# Nanobody substitutions against ThiS

The target is the thiamine biosynthesis protein ThiS from Pseudomonadota.

Target sequence: MANVVCAQRLGDVGPLEPATYRGETVRDVLDAAAVDYPRLKNYVLDDQGRVRKHVAIFVGGSMQPRETVLDTVLGDADDLYIMQALSGG

Starting nanobody, numbered sequentially along the chain: EVQLVESGGGVVQPGGSLRLSCAASGSTVSGNDTAWYRQAPGKQRELVALITGSGSTYSADSVKGRFTISRVNAKDTVYLQMNSLRPEDTALYYCYMDTVVDGENYDYWGQGTLVTVSS

Structure prediction before any mutation:
Amino acid sequence: MANVVCAQRLGDVGPLEPATYRGETVRDVLDAAAVDYPRLKNYVLDDQGRVRKHVAIFVGGSMQPRETVLDTVLGDADDLYIMQALSGG
Amino acid sequence: EVQLVESGGGVVQPGGSLRLSCAASGSTVSGNDTAWYRQAPGKQRELVALITGSGSTYSADSVKGRFTISRVNAKDTVYLQMNSLRPEDTALYYCYMDTVVDGENYDYWGQGTLVTVSS
Repeated sequence: MANVVCAQRLGDVGPLEPATYRGETVRDVLDAAAVDYPRLKNYVLDDQGRVRKHVAIFVGGSMQPRETVLDTVLGDADDLYIMQALSGG
Repeated sequence: EVQLVESGGGVVQPGGSLRLSCAASGSTVSGNDTAWYRQAPGKQRELVALITGSGSTYSADSVKGRFTISRVNAKDTVYLQMNSLRPEDTALYYCYMDTVVDGENYDYWGQGTLVTVSS
């Protein structure tokens, strides 16, 4: 079980308060959350299924590389925080 | 007008500590996302740590366990406690605030404070 929360700037994209979803990886949890938040995957992922460069994803309080984050295994009490990344852009 | 003023940078030996301060004026830090970014010579600016409007904290993996972001709302000030400093932490450190006014988000940046970790 992992909590998903988005930064306030993403209010029409994903949950602004922690919402709990099942999944073993970040990808699994995003897929589950996208059922409730149909705009979420399009915001986070490009047409090739890669995390967009303007998106930062934190797992367990720590930012993960965009290139590998979707396959990151979520541990107990991990949360997933999604925000617009301002570095580079 | 919102202004962010960083202080606390300096020269320190590896393994040392520094505490950076970011004082906000023209807005409060309560309810707004505030972050520290850094830019080393020849590198892209990167997020170091974030404290959300609600007080949740997040950090870059490279500083996890060493840097702690905190906030004192009564002073409208955000801090970055930097411990176990390494030469690769050498950078210009910027304060950033995402402020919501009338439903719109505005980005504010400080001018930066330099941290040099020299062996």

All structures and effects on binding here are computational predictions, and none has been measured.

## CDR2 and its neighboring loops

Introduced into the starting design, G31Q, L50S, S59G and Y106A produce a predicted loss in binding. Beforehand, the binder's Leu50 rests against target Tyr81, and its Ser59 forms backbone hydrogen bonds with target Gly61 and Met63. Positions 31 and 106 only graze target Gln8 and Arg9, respectively. The variant cannot be placed reliably, so its contacts are unknown. Shrinking the leucine and loosening the backbone with glycine could both hurt, but this step cannot separate them. The starting design stays.

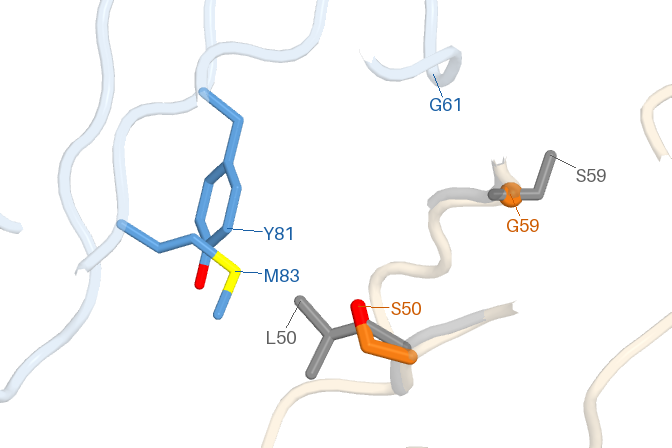
S59G and L50S near target Gly61, Tyr81 and Met83, with the variant laid onto the earlier pose, old side chains gray, new ones orange and target residues blue. Only one of the repeated predictions is pictured each time, with dashes for its possible hydrogen bonds; the text follows the consensus of the predictions, so the two can differ.

The predicted effect of N105F on binding is about neutral. In CDR3, Asn105 lies against target Arg9, while phenylalanine reaches both Arg9 and Gln8. The extra contact brings no clear benefit in this background, and the substitution is not kept.

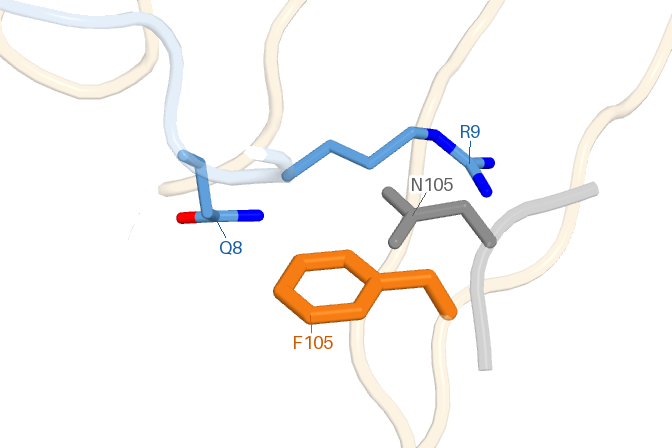
N105F beside target Gln8 and Arg9.

Relative to the starting design, the variant with T52F, Y58L and T99V is predicted to bind better. The binder's Thr52 touches only target Tyr81, whereas Phe52 also covers Val5, Cys6 and Ala7, a largely nonpolar patch that suits an aromatic ring. Binder Leu58 keeps the old tyrosine's contacts with target Phe58 and Tyr81 but lets go of Gly61, and binder Val99 just brushes target Gln8.

Elsewhere, the binder's Ser59 loses its backbone hydrogen bonds and its Asp33 gains a bond to the target's Gln8 backbone. Phe52 is an appealing explanation, although it is not tested alone here. All three substitutions carry forward.

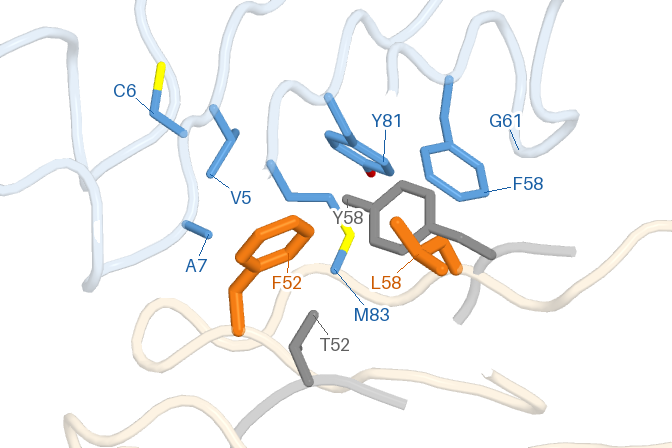
Y58L and T52F with target Val5, Cys6, Ala7, Phe58 and Tyr81.

Introducing L50Y is expected to raise binding. By now the binder's Leu50 sits against target Met83, and tyrosine does the same. Binder Asp98 trades its salt bridge with target Arg9 for contact with Gln8, and binder Asn105 gains a hydrogen bond to that glutamine's backbone. A broad ring may suit the methionine's flexible side chain, though the contacts do not settle the reason. Tyr50 is kept.

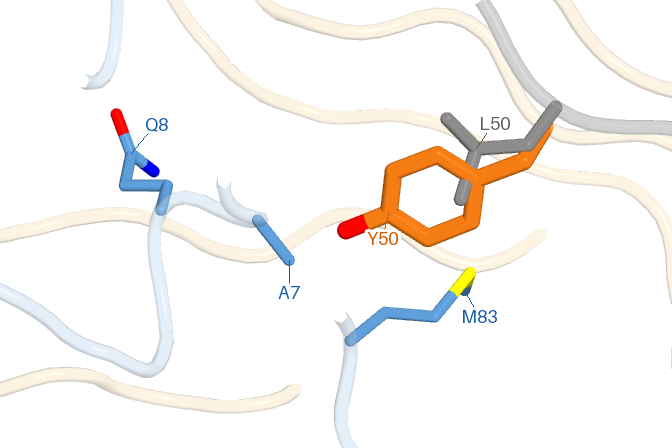
L50Y near target Ala7, Gln8 and Met83.

## Around the target's Gln8 and Arg9

Added to the best design so far, G53S and N105F produce a predicted gain in binding. Binder Ser53 lightly touches target Gln8, where glycine has no lasting contact. Phe105 gives up the asparagine's hydrogen bond but lies against both Gln8 and Arg9, whose long side chains offer surface for a ring.

The binder's Asp98 also recovers its salt bridge with Arg9, and its Tyr50 now hydrogen-bonds to target Gln84. Since N105F was neutral earlier, the gain may depend on Ser53 or on the intervening substitutions. Both changes carry forward.

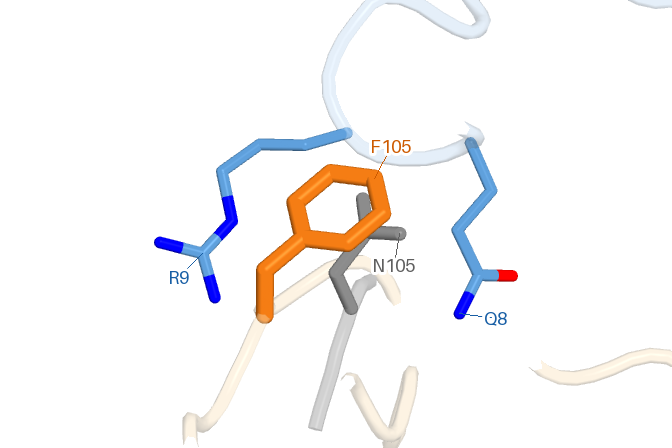
N105F with target Gln8 and Arg9.

The computed effect of D33E, S53Y, T57Y and D107M is roughly neutral. Binder Glu33 preserves the hydrogen bond to the target's Gln8 backbone and also reaches Ala7. Tyr53 still only skims Gln8, and Tyr57 retains a backbone bond to target Tyr81. Binder Met107 replaces a salt bridge to target Arg9 with plain contact. That charge pair may be dispensable, or the other changes may offset its loss. None is kept.

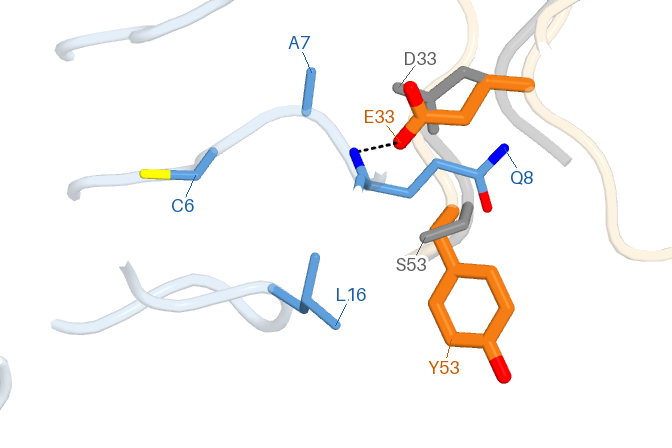
D33E and S53Y near target Cys6, Ala7, Gln8 and Leu16.

Compared with the best design so far, the variant with F52L and F105D is predicted to bind much worse. Binder Leu52 still meets target Val5, Ala7 and Tyr81 but misses Cys6. Binder Asp105 loses target Gln8 and, despite its complementary charge, touches Arg9 without forming a salt bridge. The bond from binder Tyr50 to target Gln84 also disappears. Removing either ring could be responsible, and both phenylalanines stay.

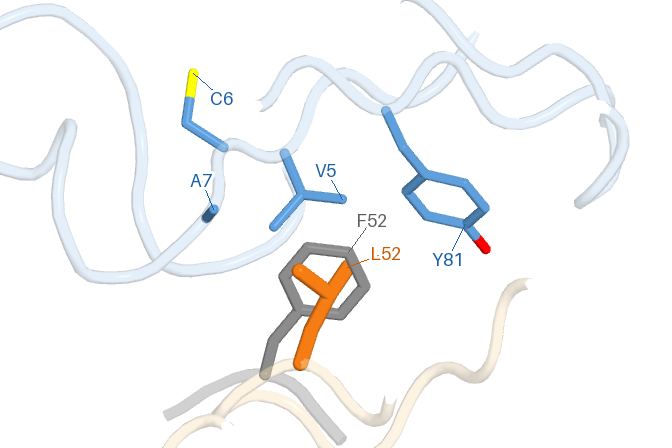
F52L with target Val5, Cys6, Ala7 and Tyr81.

## CDR2 along the target's strands

Introducing S54L, L58F, F105W and Y106F is predicted to lower binding. Binder Leu54 adds target Leu16 to the serine's contact with Glu17. At binder position 58, phenylalanine meets the same target residues as leucine: Phe58, Tyr81 and Met83. Binder Trp105 touches target Arg9 but loses Gln8, while position 106 remains marginal.

The hydrogen bonds from binder Tyr50 to target Gln84 and from binder Thr57 to target Tyr81 are lost as well. The added bulk may disturb the fit, and the set is dropped.

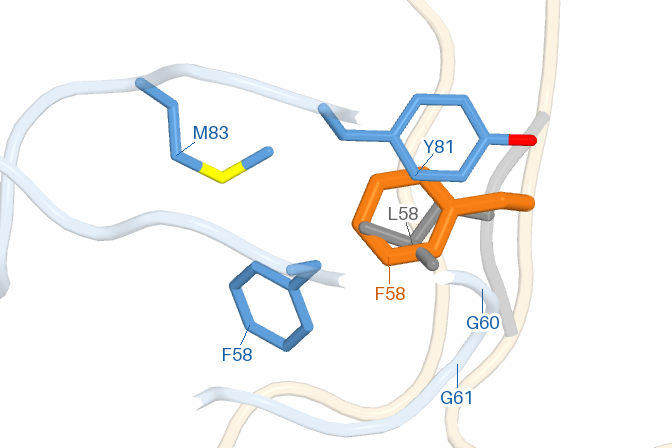
L58F near target Phe58, Tyr81 and Met83.

Introduced into the best design so far, S56P, T57R, V100L and V101R produce a modelled gain in binding. The binder's Ser56 only grazes target Val5 and Pro18, whereas proline settles against both. Its nonpolar ring suits these partners and may also stiffen CDR2.

Binder Arg57 loses the threonine's backbone bond to target Tyr81 and keeps just a faint contact. In CDR3, Leu100 remains at the fringe of target Gln8, and Arg101 finds no stable partner. Pro56 has the clearest structural rationale, but credit belongs to the group, and all four carry forward.

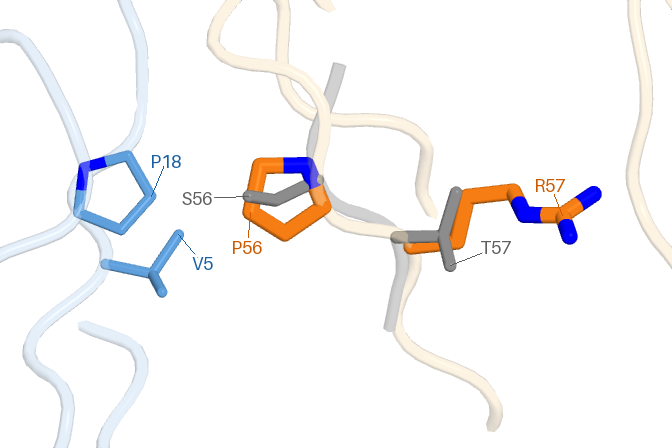
S56P and T57R with target Val5 and Pro18.

The predicted effect of Y50L, S53G, P56V and L58V is strongly detrimental. Binder Leu50 keeps target Met83 but has no hydroxyl to offer Gln84, and Gly53 loses the light touch on target Gln8. Binder Val56 contacts target Tyr81 instead of Val5 and Pro18. Binder Val58 holds target Phe58 and Tyr81 and adds Gly61.

Even the binder's unchanged Phe52 comes away from target Val5 and Cys6, which suggests that CDR2 shifts as a unit. The variant is set aside.

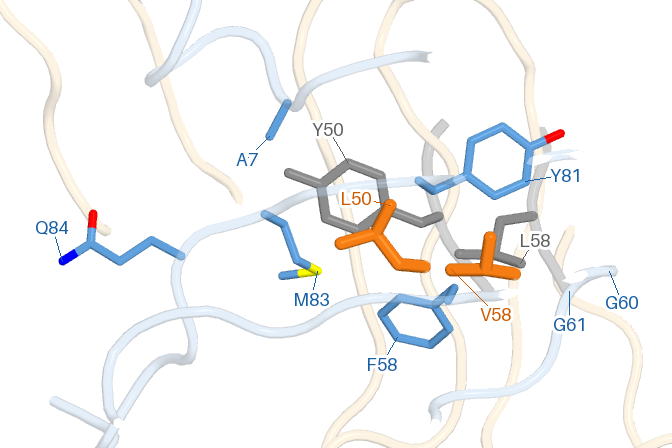
L58V and Y50L near target Phe58, Gly61, Tyr81, Met83 and Gln84.

Relative to the best design so far, the variant with R57I, L58V and F105N is expected to bind worse. Little changes at binder positions 57 and 58: isoleucine skims target Tyr81 as arginine does, and valine keeps target Phe58 and Tyr81. Binder Asn105, however, holds target Arg9 without Gln8. The binder's Pro56 also leaves target Val5 and Pro18, and its Tyr50 loses Gln84. The cause cannot be assigned to one substitution, and none is kept.

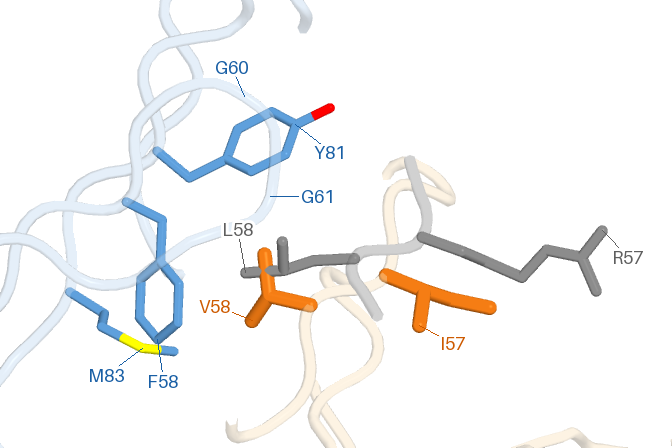
L58V and R57I near target Phe58, Tyr81 and Met83.

Introducing F52Y is expected to lower binding sharply. Tyrosine keeps the phenylalanine's contacts with target Val5, Cys6, Ala7 and Tyr81, and even adds Met83. Yet binder Tyr50 loses its bond to target Gln84, and binder Asp61 loses its backbone bond to target Gly61. The only chemical difference is a hydroxyl, which may be costly to bury here or may push the binder out of position. Phe52 stays.

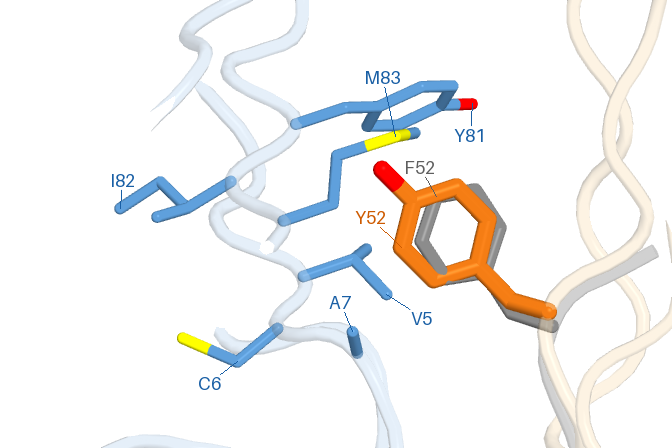
F52Y among target Val5, Cys6, Ala7, Tyr81 and Met83.

## Near the target's Gln84, Pro18 and Gln8

Made in the best design so far, Y96T produces a predicted loss in binding. The binder's Tyr96 hydrogen-bonds to target Gln84, while threonine makes no lasting contact, presumably because it is too short. Tyr50 loses its bond to the same glutamine, so the two binder tyrosines may hold it cooperatively. Tyr96 is retained.

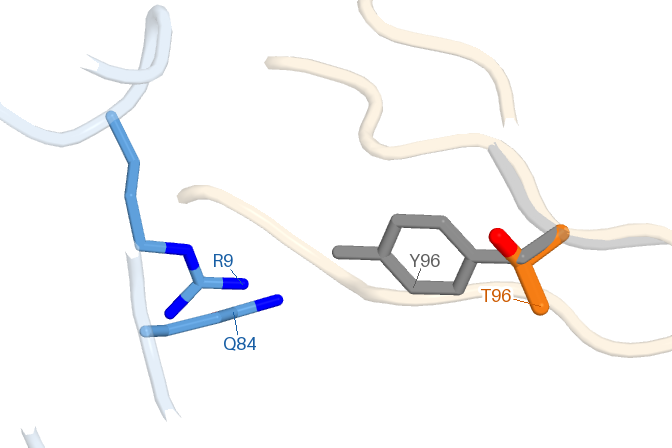
Y96T near target Arg9 and Gln84.

The computed effect of S54V is strongly detrimental. The binder's Ser54 sits lightly among target Val5, Cys6, Leu16, Glu17 and Pro18. Valine engages only Pro18, which binder Pro56 then loses, and the bond between binder Tyr50 and target Gln84 breaks again. A small polar residue probably fits this turn better than a larger nonpolar one, consistent with the earlier set containing S54L. Ser54 stays.

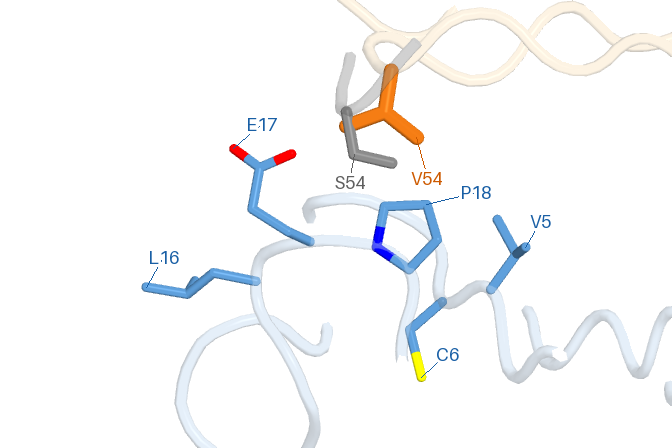
S54V near target Val5, Cys6, Leu16, Glu17 and Pro18.

Against the best design so far, the variant with F105N alone is predicted to bind much worse. Asparagine keeps target Arg9 but loses Gln8. Farther away, the binder's Leu47, Tyr50 and Pro56 lose target Phe58, Gln84 and Val5, respectively. The reverse swap was neutral in the starting design, so the ring's value appears to depend on the surrounding interface. The contacts do not explain why the loss was milder alongside R57I and L58V. Phe105 is retained.

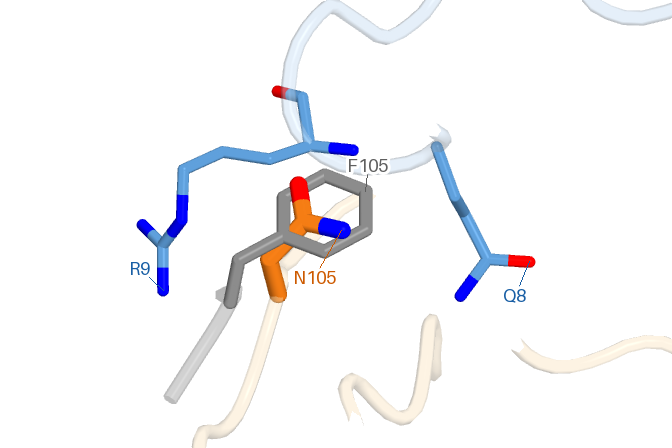
F105N beside target Gln8 and Arg9.

Introducing F105H is predicted to leave binding about intact. Histidine lies against target Gln8 and Arg9 just as phenylalanine does, suggesting that a flat ring of moderate size matters more than strong hydrophobicity. With no clear gain, Phe105 stays.

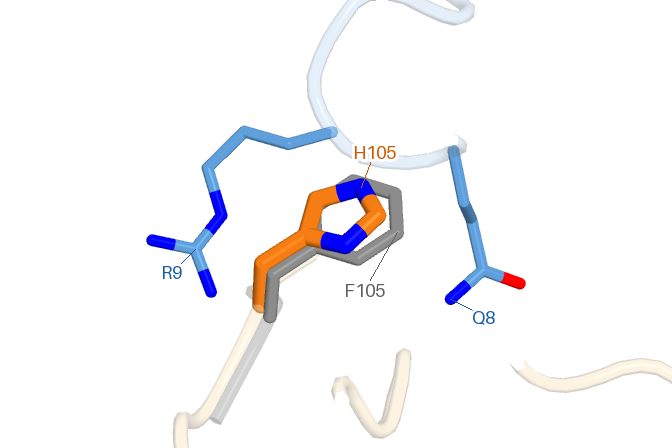
F105H beside target Gln8 and Arg9.

## What ThiS wants from a binder

The best design overall carries L50Y, T52F, G53S, S56P, T57R, Y58L, T99V, V100L, V101R and N105F. It has a confidently modelled interface and is predicted to bind far better than the start.

Final sequence: EVQLVESGGGVVQPGGSLRLSCAASGSTVSGNDTAWYRQAPGKQRELVAYIFSSGPRLSADSVKGRFTISRVNAKDTVYLQMNSLRPEDTALYYCYMDVLRDGEFYDYWGQGTLVTVSS

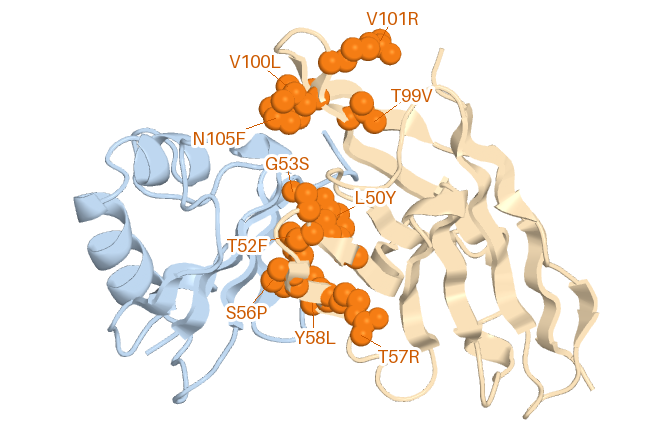
The final complex, with the target pale blue, the binder pale orange and side chains that differ from the start shown as orange spheres.

The predictions favor a closely fitted, mostly nonpolar CDR2. Binder Phe52 covers target Val5, Cys6, Ala7 and Tyr81. Binder Pro56 against target Val5 and Pro18, and binder Leu58 against target Phe58 and Tyr81, fit this picture, although neither is tested alone. The framework adds Leu47 against target Phe58, Tyr37 and Trp109 against target Leu86, and Asp61 at the target's Gly61 backbone.

Tyrosine is favored at binder positions 50 and 96, where both hydrogen-bond to target Gln84. The Tyr50 bond is missing from every variant predicted to be weaker after it first appears, though that may be a symptom of a shifted pose. Once CDR2 is remodelled, binder position 105 prefers phenylalanine or histidine spanning target Gln8 and Arg9. Around that ring, binder Asp33 bonds to the Gln8 backbone, and Asp98 and Asp107 pair with Arg9, with less evidence that those charges are essential.

The predictions argue against tyrosine at binder position 52, valine at 54, threonine at 96 and, in the remodelled interface, asparagine at 105. On this surface, extra bulk or a new contact is a poor trade when it displaces the neighboring interactions.